The target is the NrdI protein from Deinococcus.

Target sequence: MQLIYDTLTGNTRRFAHKVADLTGLEAVALKEASPQEPYLLLTYTFGSGAVPDTTRAFLQVHAPLMRGVVSSGSFHWGENFGRAGEVIAGAYGVPFVMRVNKSGNLSDARAVAEWVRAQ

Starting minibinder sequence: SEEEEEEEEIVKRLREEVRRVRKERGGEPVSKDELKAFLRSQGLEDFVERLIKELEKFSGEEDIEEFLDP

Every structure and binding effect described here is predicted by computation, not measured.

Trial 1 combines the binder mutations E17->R, F47->R, E61->L and E62->S, for a large predicted gain. Whereas E61 has no stable partner, L61 rests against target W77, a natural pairing of leucine with an indole ring. The other three positions make no lasting contact before or after, and binder R50 loses its salt bridge to target D6. The new hydrophobic contact may help, but no mutation is tested alone. All four are kept, and this design becomes the incumbent.

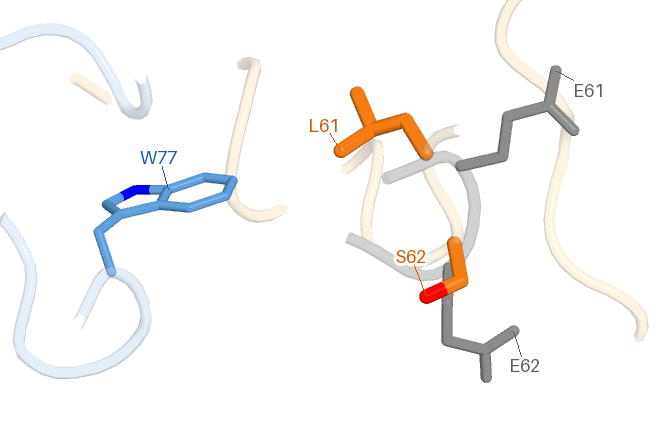
E61->L and E62->S with target W77; old side chains are gray, new ones orange and target residues blue. Throughout, dashed lines are the polar contacts of just the one model drawn; the discussion ignores those that don't recur across predictions.

Trial 2, with R50->T and P70->Y, gives a much poorer predicted binder. In the incumbent, R50 hydrogen bonds to target Y44 and T54, while P70 nestles against target L8, T9, Y44 and F46. Threonine may be too short for the first role and tyrosine too bulky for the second, but the variant cannot be placed reliably, so its contacts are unknown.

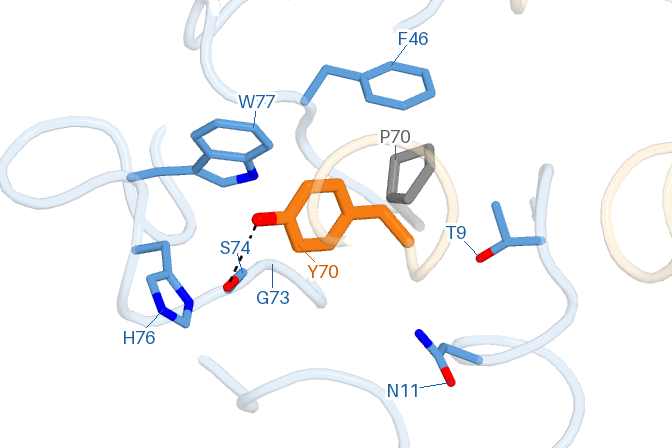
P70->Y with target T9, N11, F46, H76 and W77.

In trial 3, R50->Y and F67->I are predicted to impair binding. Y50 trades the arginine's hydrogen bonds for packing against target L8 and F46. I67 still meets target W77, as F67 does, but binder L61 loses that contact. The new packing apparently fails to make up for what is lost, though either mutation could be responsible.

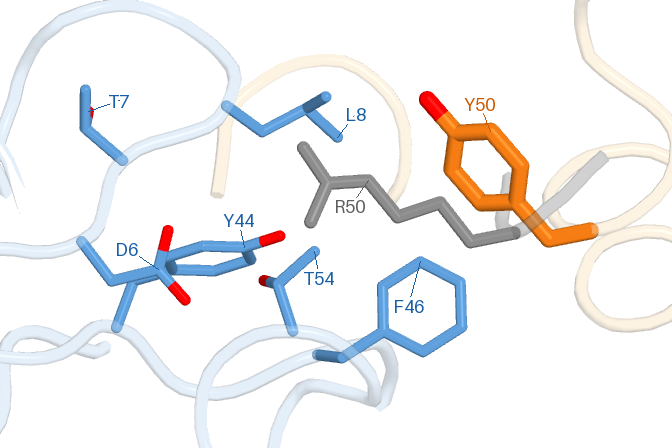
R50->Y with target D6, L8, Y44, F46 and T54.

Trial 4 pairs E45->S with L61->P, and the result is a predicted loss. Position 45 has no steady partner in either form, while P61 gives up the contact with target W77. The binder shifts, and its E8 disengages from target L8, T9 and G10. Proline may both remove useful hydrophobic surface and alter the backbone of helix 4.

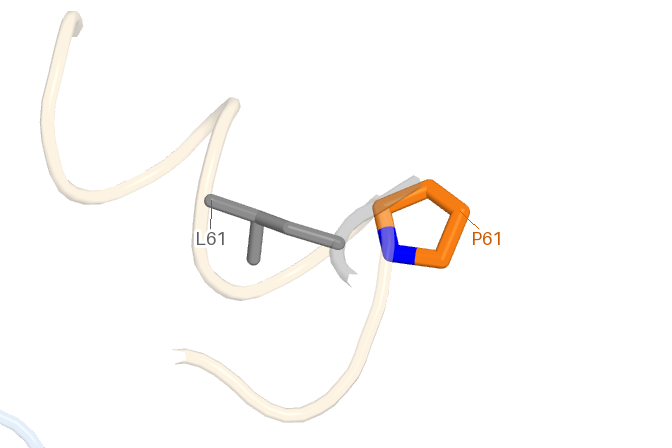
L61->P, with the old binder superimposed on the new pose.

Trial 5 introduces L44->K and R47->F, making the design far more likely to bind, by the model. The restored phenylalanine lies against target L8, whereas R47 has no stable contact; loop position 44 stays unengaged. The binder settles into a different pose, in which its E7 and E8 leave target L8, E3 pairs with target K31, and E4 hydrogen bonds to target Y5. An aromatic ring against leucine is a plausible source of the gain, although K44 may contribute indirectly. This is the new incumbent.

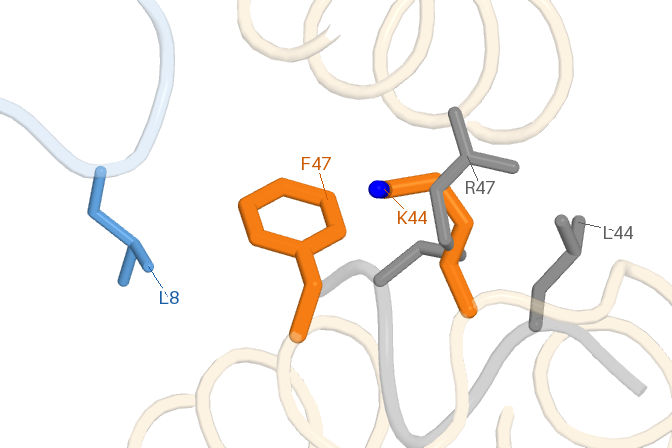
R47->F and L44->K with target L8, the old binder superimposed on the new pose.

A large predicted loss follows E7->W and F67->Y in trial 6. W7 exchanges a salt bridge with target K31 for a hydrogen bond to the backbone of target L8. Y67 leaves target L8 and F46 for a site that includes target N11, Y44, S72 and W77, and binder F47 and R50 also lose target L8. The tyrosine's new contacts seem not to compensate for the lost packing and charge pairing.

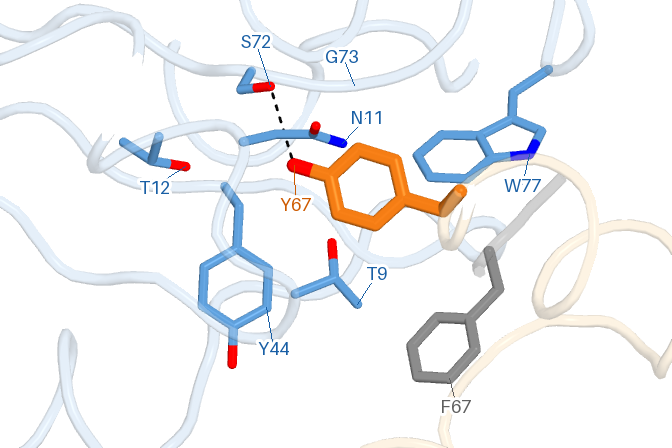
F67->Y with target T9, N11, Y44, S72 and W77.

Trial 7 makes E3->R and F47->A, which are predicted to impair binding severely. No trustworthy complex emerges, so any explanation rests on the incumbent. There, E3 forms a salt bridge with target K31, which arginine would be expected to repel, and F47 covers target L8 with a ring that alanine lacks.

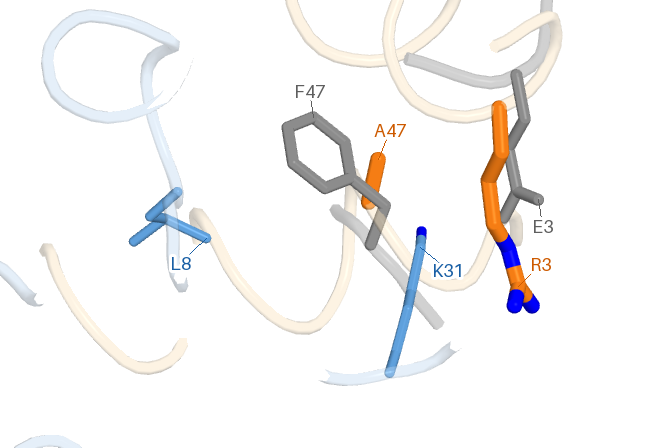
E3->R and F47->A with target L8 and K31, the variant superimposed on the earlier pose.

With R50->F and K57->Y, trial 8 yields a far poorer predicted binder. F50 retains the contact with target L8, and Y57 lies against target G47 and S48, where the lysine only grazes the serine. These local contacts do not explain the result. Farther away, binder E3 loses its salt bridge to target K31, and binder D63 parts from target W77.

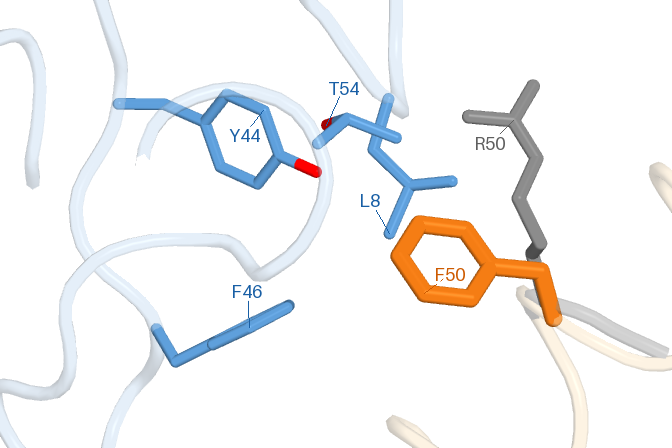
R50->F with target L8, Y44, F46 and T54.

Trial 9 brings together S1->E, E8->L, L51->A and S62->Y, at a large predicted loss. L8 of the binder touches target T9 and G10 but cannot replace the glutamate's salt bridges to target R13 and R14. E1 puts negative charge near target E32, A51 scarcely reaches the target L8 that L51 contacts, and Y62 finds no steady partner. Poorer charge matching and thinner packing probably both matter.

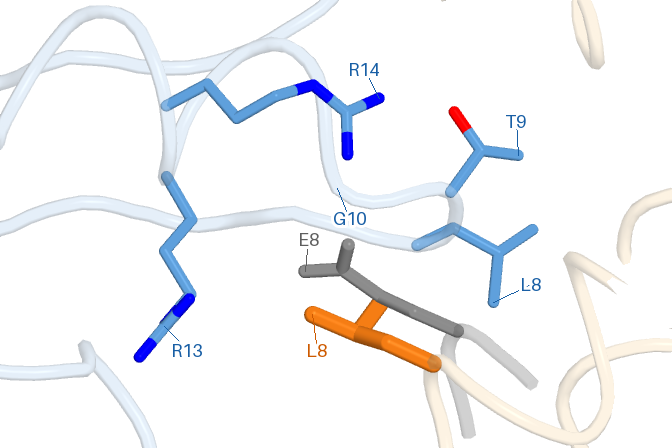
E8->L with target T9, G10, R13 and R14.

In trial 10, E7->L, E8->K, E66->K and D69->V leave the design much less likely to bind, by the model. The incumbent's E7 pairs with target K31, E8 with target R13 and R14, and E66 with target K102, to which the D69 backbone also hydrogen bonds. The variant's position on the target is uncertain, but removing or reversing these charges presumably spoils the match with a basic surface.

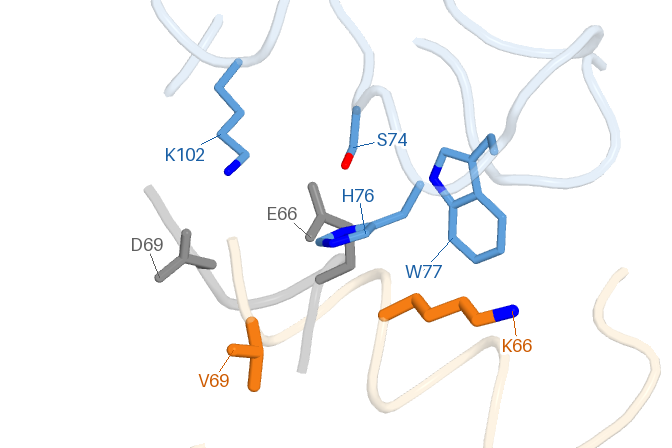
E66->K and D69->V with target S74, H76, W77 and K102.

Trial 11 tests S1->N, E8->R, K57->A and D63->E, and the predicted loss is large. R8 sets a positive charge beside target R13 in place of the former salt bridges. E63 keeps the aspartate's charge yet loses its contacts with target H76 and W77, suggesting that side-chain length matters here. A57 has no stable contact, and a new hydrogen bond from N1 to target E32 does not rescue the combination.

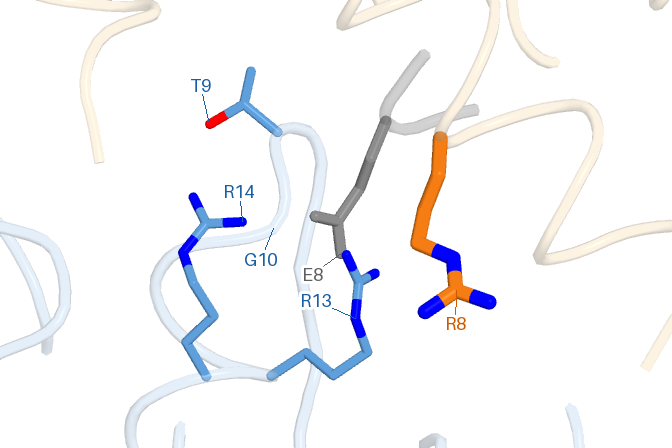
E8->R with target T9, G10, R13 and R14.

Trial 12 couples E8->R with L51->P and produces a much poorer predicted binder. The model finds no dependable arrangement for it. Arginine would again face target R13 and R14, while proline removes a leucine that contacts target L8 and may kink helix 3. Either defect could be enough.

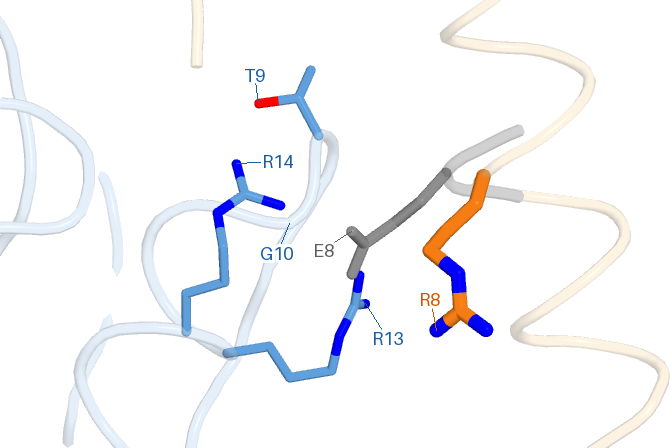
E8->R beside target R13 and R14, with T9 and G10 of the target also drawn.

The mutations of trial 13, E54->I and D63->I, are predicted to impair binding. I54 touches target L8 and F46 just as the glutamate does, so its greater hydrophobicity brings no new partner. I63 stays against target W77 but cannot hydrogen bond to target H76, and binder R50 slips off target L8. The missing hydrogen bond is one reasonable suspect.

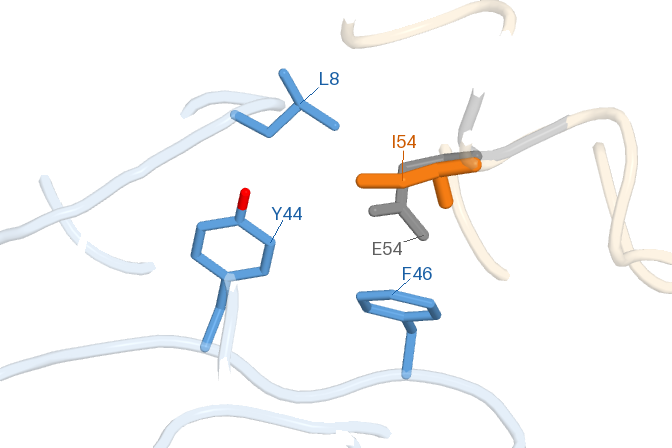
E54->I with target L8, Y44 and F46.

Trial 14 applies S1->E and R50->I, with a large predicted loss. Position 1 only brushes the target in either form, and I50 preserves the contact with target L8, so the contacts offer little explanation. Isoleucine may lack a useful property of arginine, such as its reach or charge, or E1 may be unwelcome near target E32.

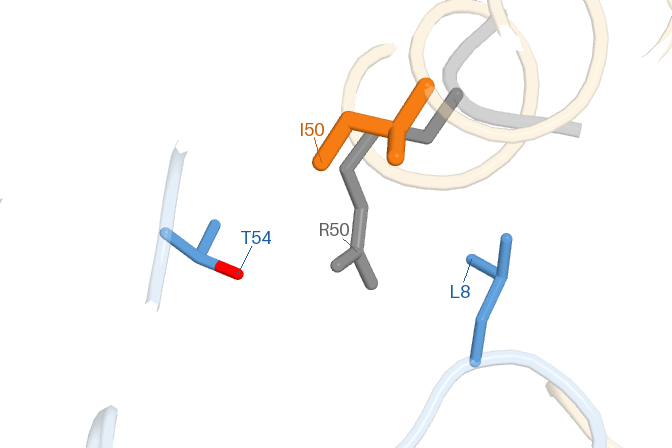
R50->I with target L8 and T54.

In trial 15, K57->V and P70->I are predicted to improve binding. The compact V57 sits against target S48, which the lysine only skims. I70 has no steady contact, but P70 is already marginal in this pose, so little is surrendered. Elsewhere, binder R50 gains a hydrogen bond to the backbone of target T7, and binder E3 and E8 add packing against target K31 and R13, respectively. The benefit may lie in these scattered adjustments. Both mutations pass into the incumbent.

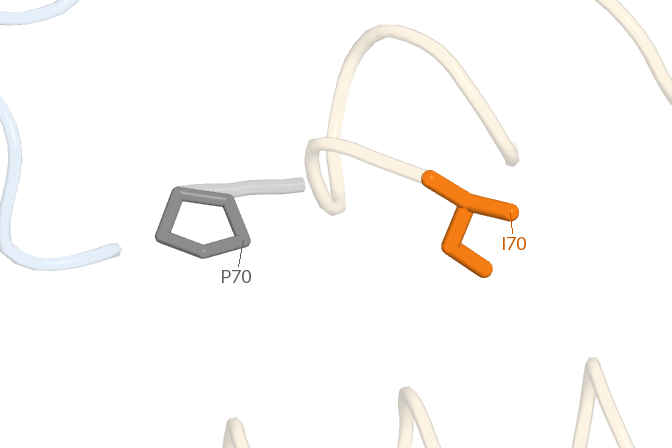
P70->I, with the old binder superimposed on the new pose.

Trial 16 makes L51->T and D63->T, and the design is far less likely to bind, by the model. The smaller, more polar T51 hardly reaches target L8. T63 keeps the contact with target W77 but loses the hydrogen bond to target H76, while binder R50 loses a salt bridge with target D6. Threonine appears to reproduce neither the leucine's bulk nor the aspartate's bonding.

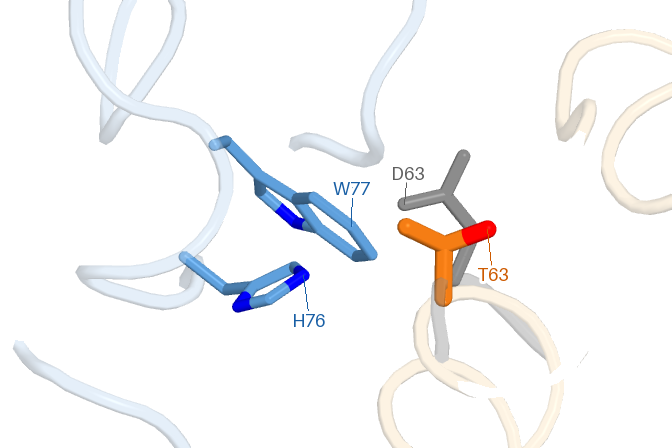
D63->T with target H76 and W77.

Trial 17 combines E7->S, E8->I, F47->I and L51->V into a much poorer predicted binder. S7 and I8 forfeit the salt bridges to target K31, R13 and R14, although I8 touches target G10. I47 loses contact with target L8, and V51 nearly does. The shorter, beta-branched side chains are still hydrophobic, but they seem unable to span the gap.

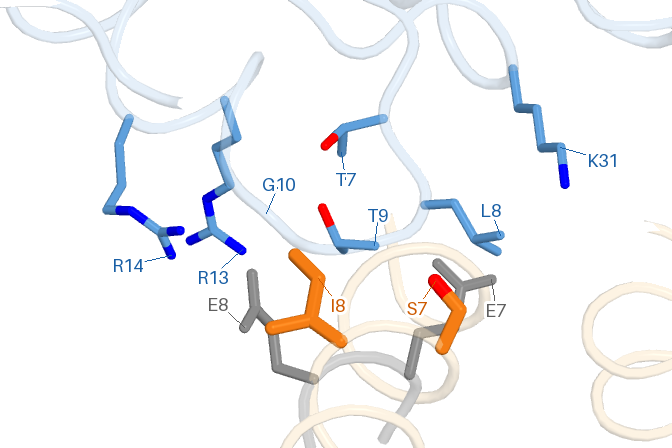
E8->I and E7->S with target L8, G10, R13, R14 and K31.

In trial 18, L51->M and E54->L bring a large predicted loss. M51 maintains the packing against target L8, and L54 adds that residue to its contact with target F46. Binder R50, however, loses both its salt bridge to target D6 and its hydrogen bond to the target T7 backbone. Extra hydrophobic bulk here may displace the arginine from its polar partners.

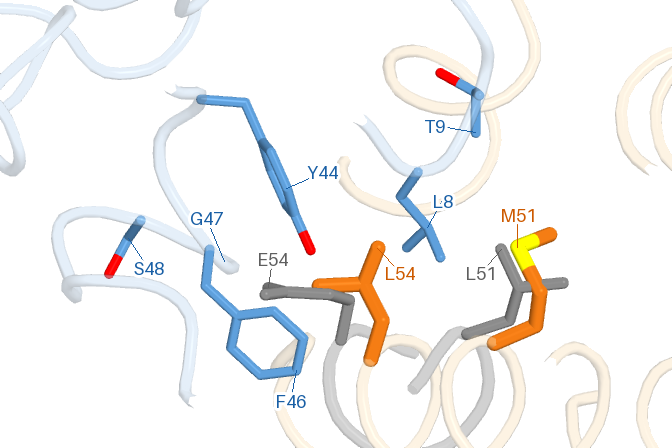
E54->L and L51->M with target L8, Y44, F46 and S48.

The best predicted binder overall is the design from trial 15. It differs from the start by E17->R, L44->K, K57->V, E61->L, E62->S and P70->I, together a large predicted gain, and its interface is modelled with confidence.

Final sequence: SEEEEEEEEIVKRLRERVRRVRKERGGEPVSKDELKAFLRSQGKEDFVERLIKELEVFSGLSDIEEFLDI

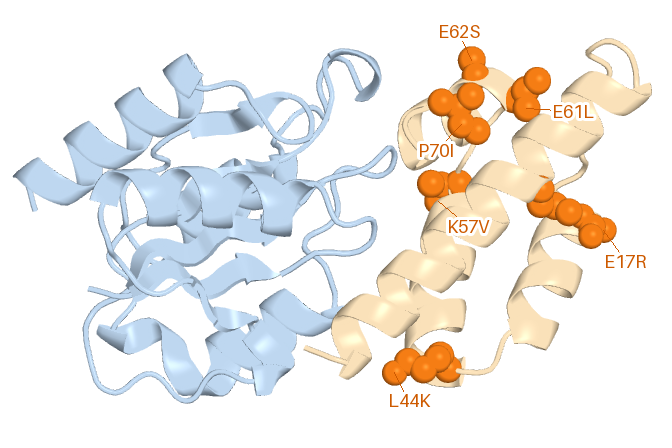
The whole final complex, with the target pale blue, the binder pale orange and side chains that differ from the start as orange spheres.

The predictions favor a binder that surrounds target L8 with hydrophobic side chains and meets the nearby basic residues with acids. On binder helix 1, this means glutamates at positions 3 and 7 for target K31, at 4 for target R13, and at 8 for target R13 and R14. On helix 3, F47 and L51 supply the bulk to reach target L8, joined by F67 from helix 4. Binder R50 both touches that leucine and bonds to target D6, T7 and Y44, while binder E54 lies against target F46 and a compact V57 against target S48. Around target H76 and W77, the favored binder residues are an aromatic F58, a short, hydrogen-bonding D63, and E66, which joins D69 in pairing with target K102.

Because the mutations come in groups, these preferences are inferences. The predictions disfavor neutralizing or reversing the interface acids of helix 1, shrinking L51, substituting R50 or D63, and putting proline at helical positions 51 or 61. They also disfavor adding hydrophobic contact where it costs a salt bridge or hydrogen bond.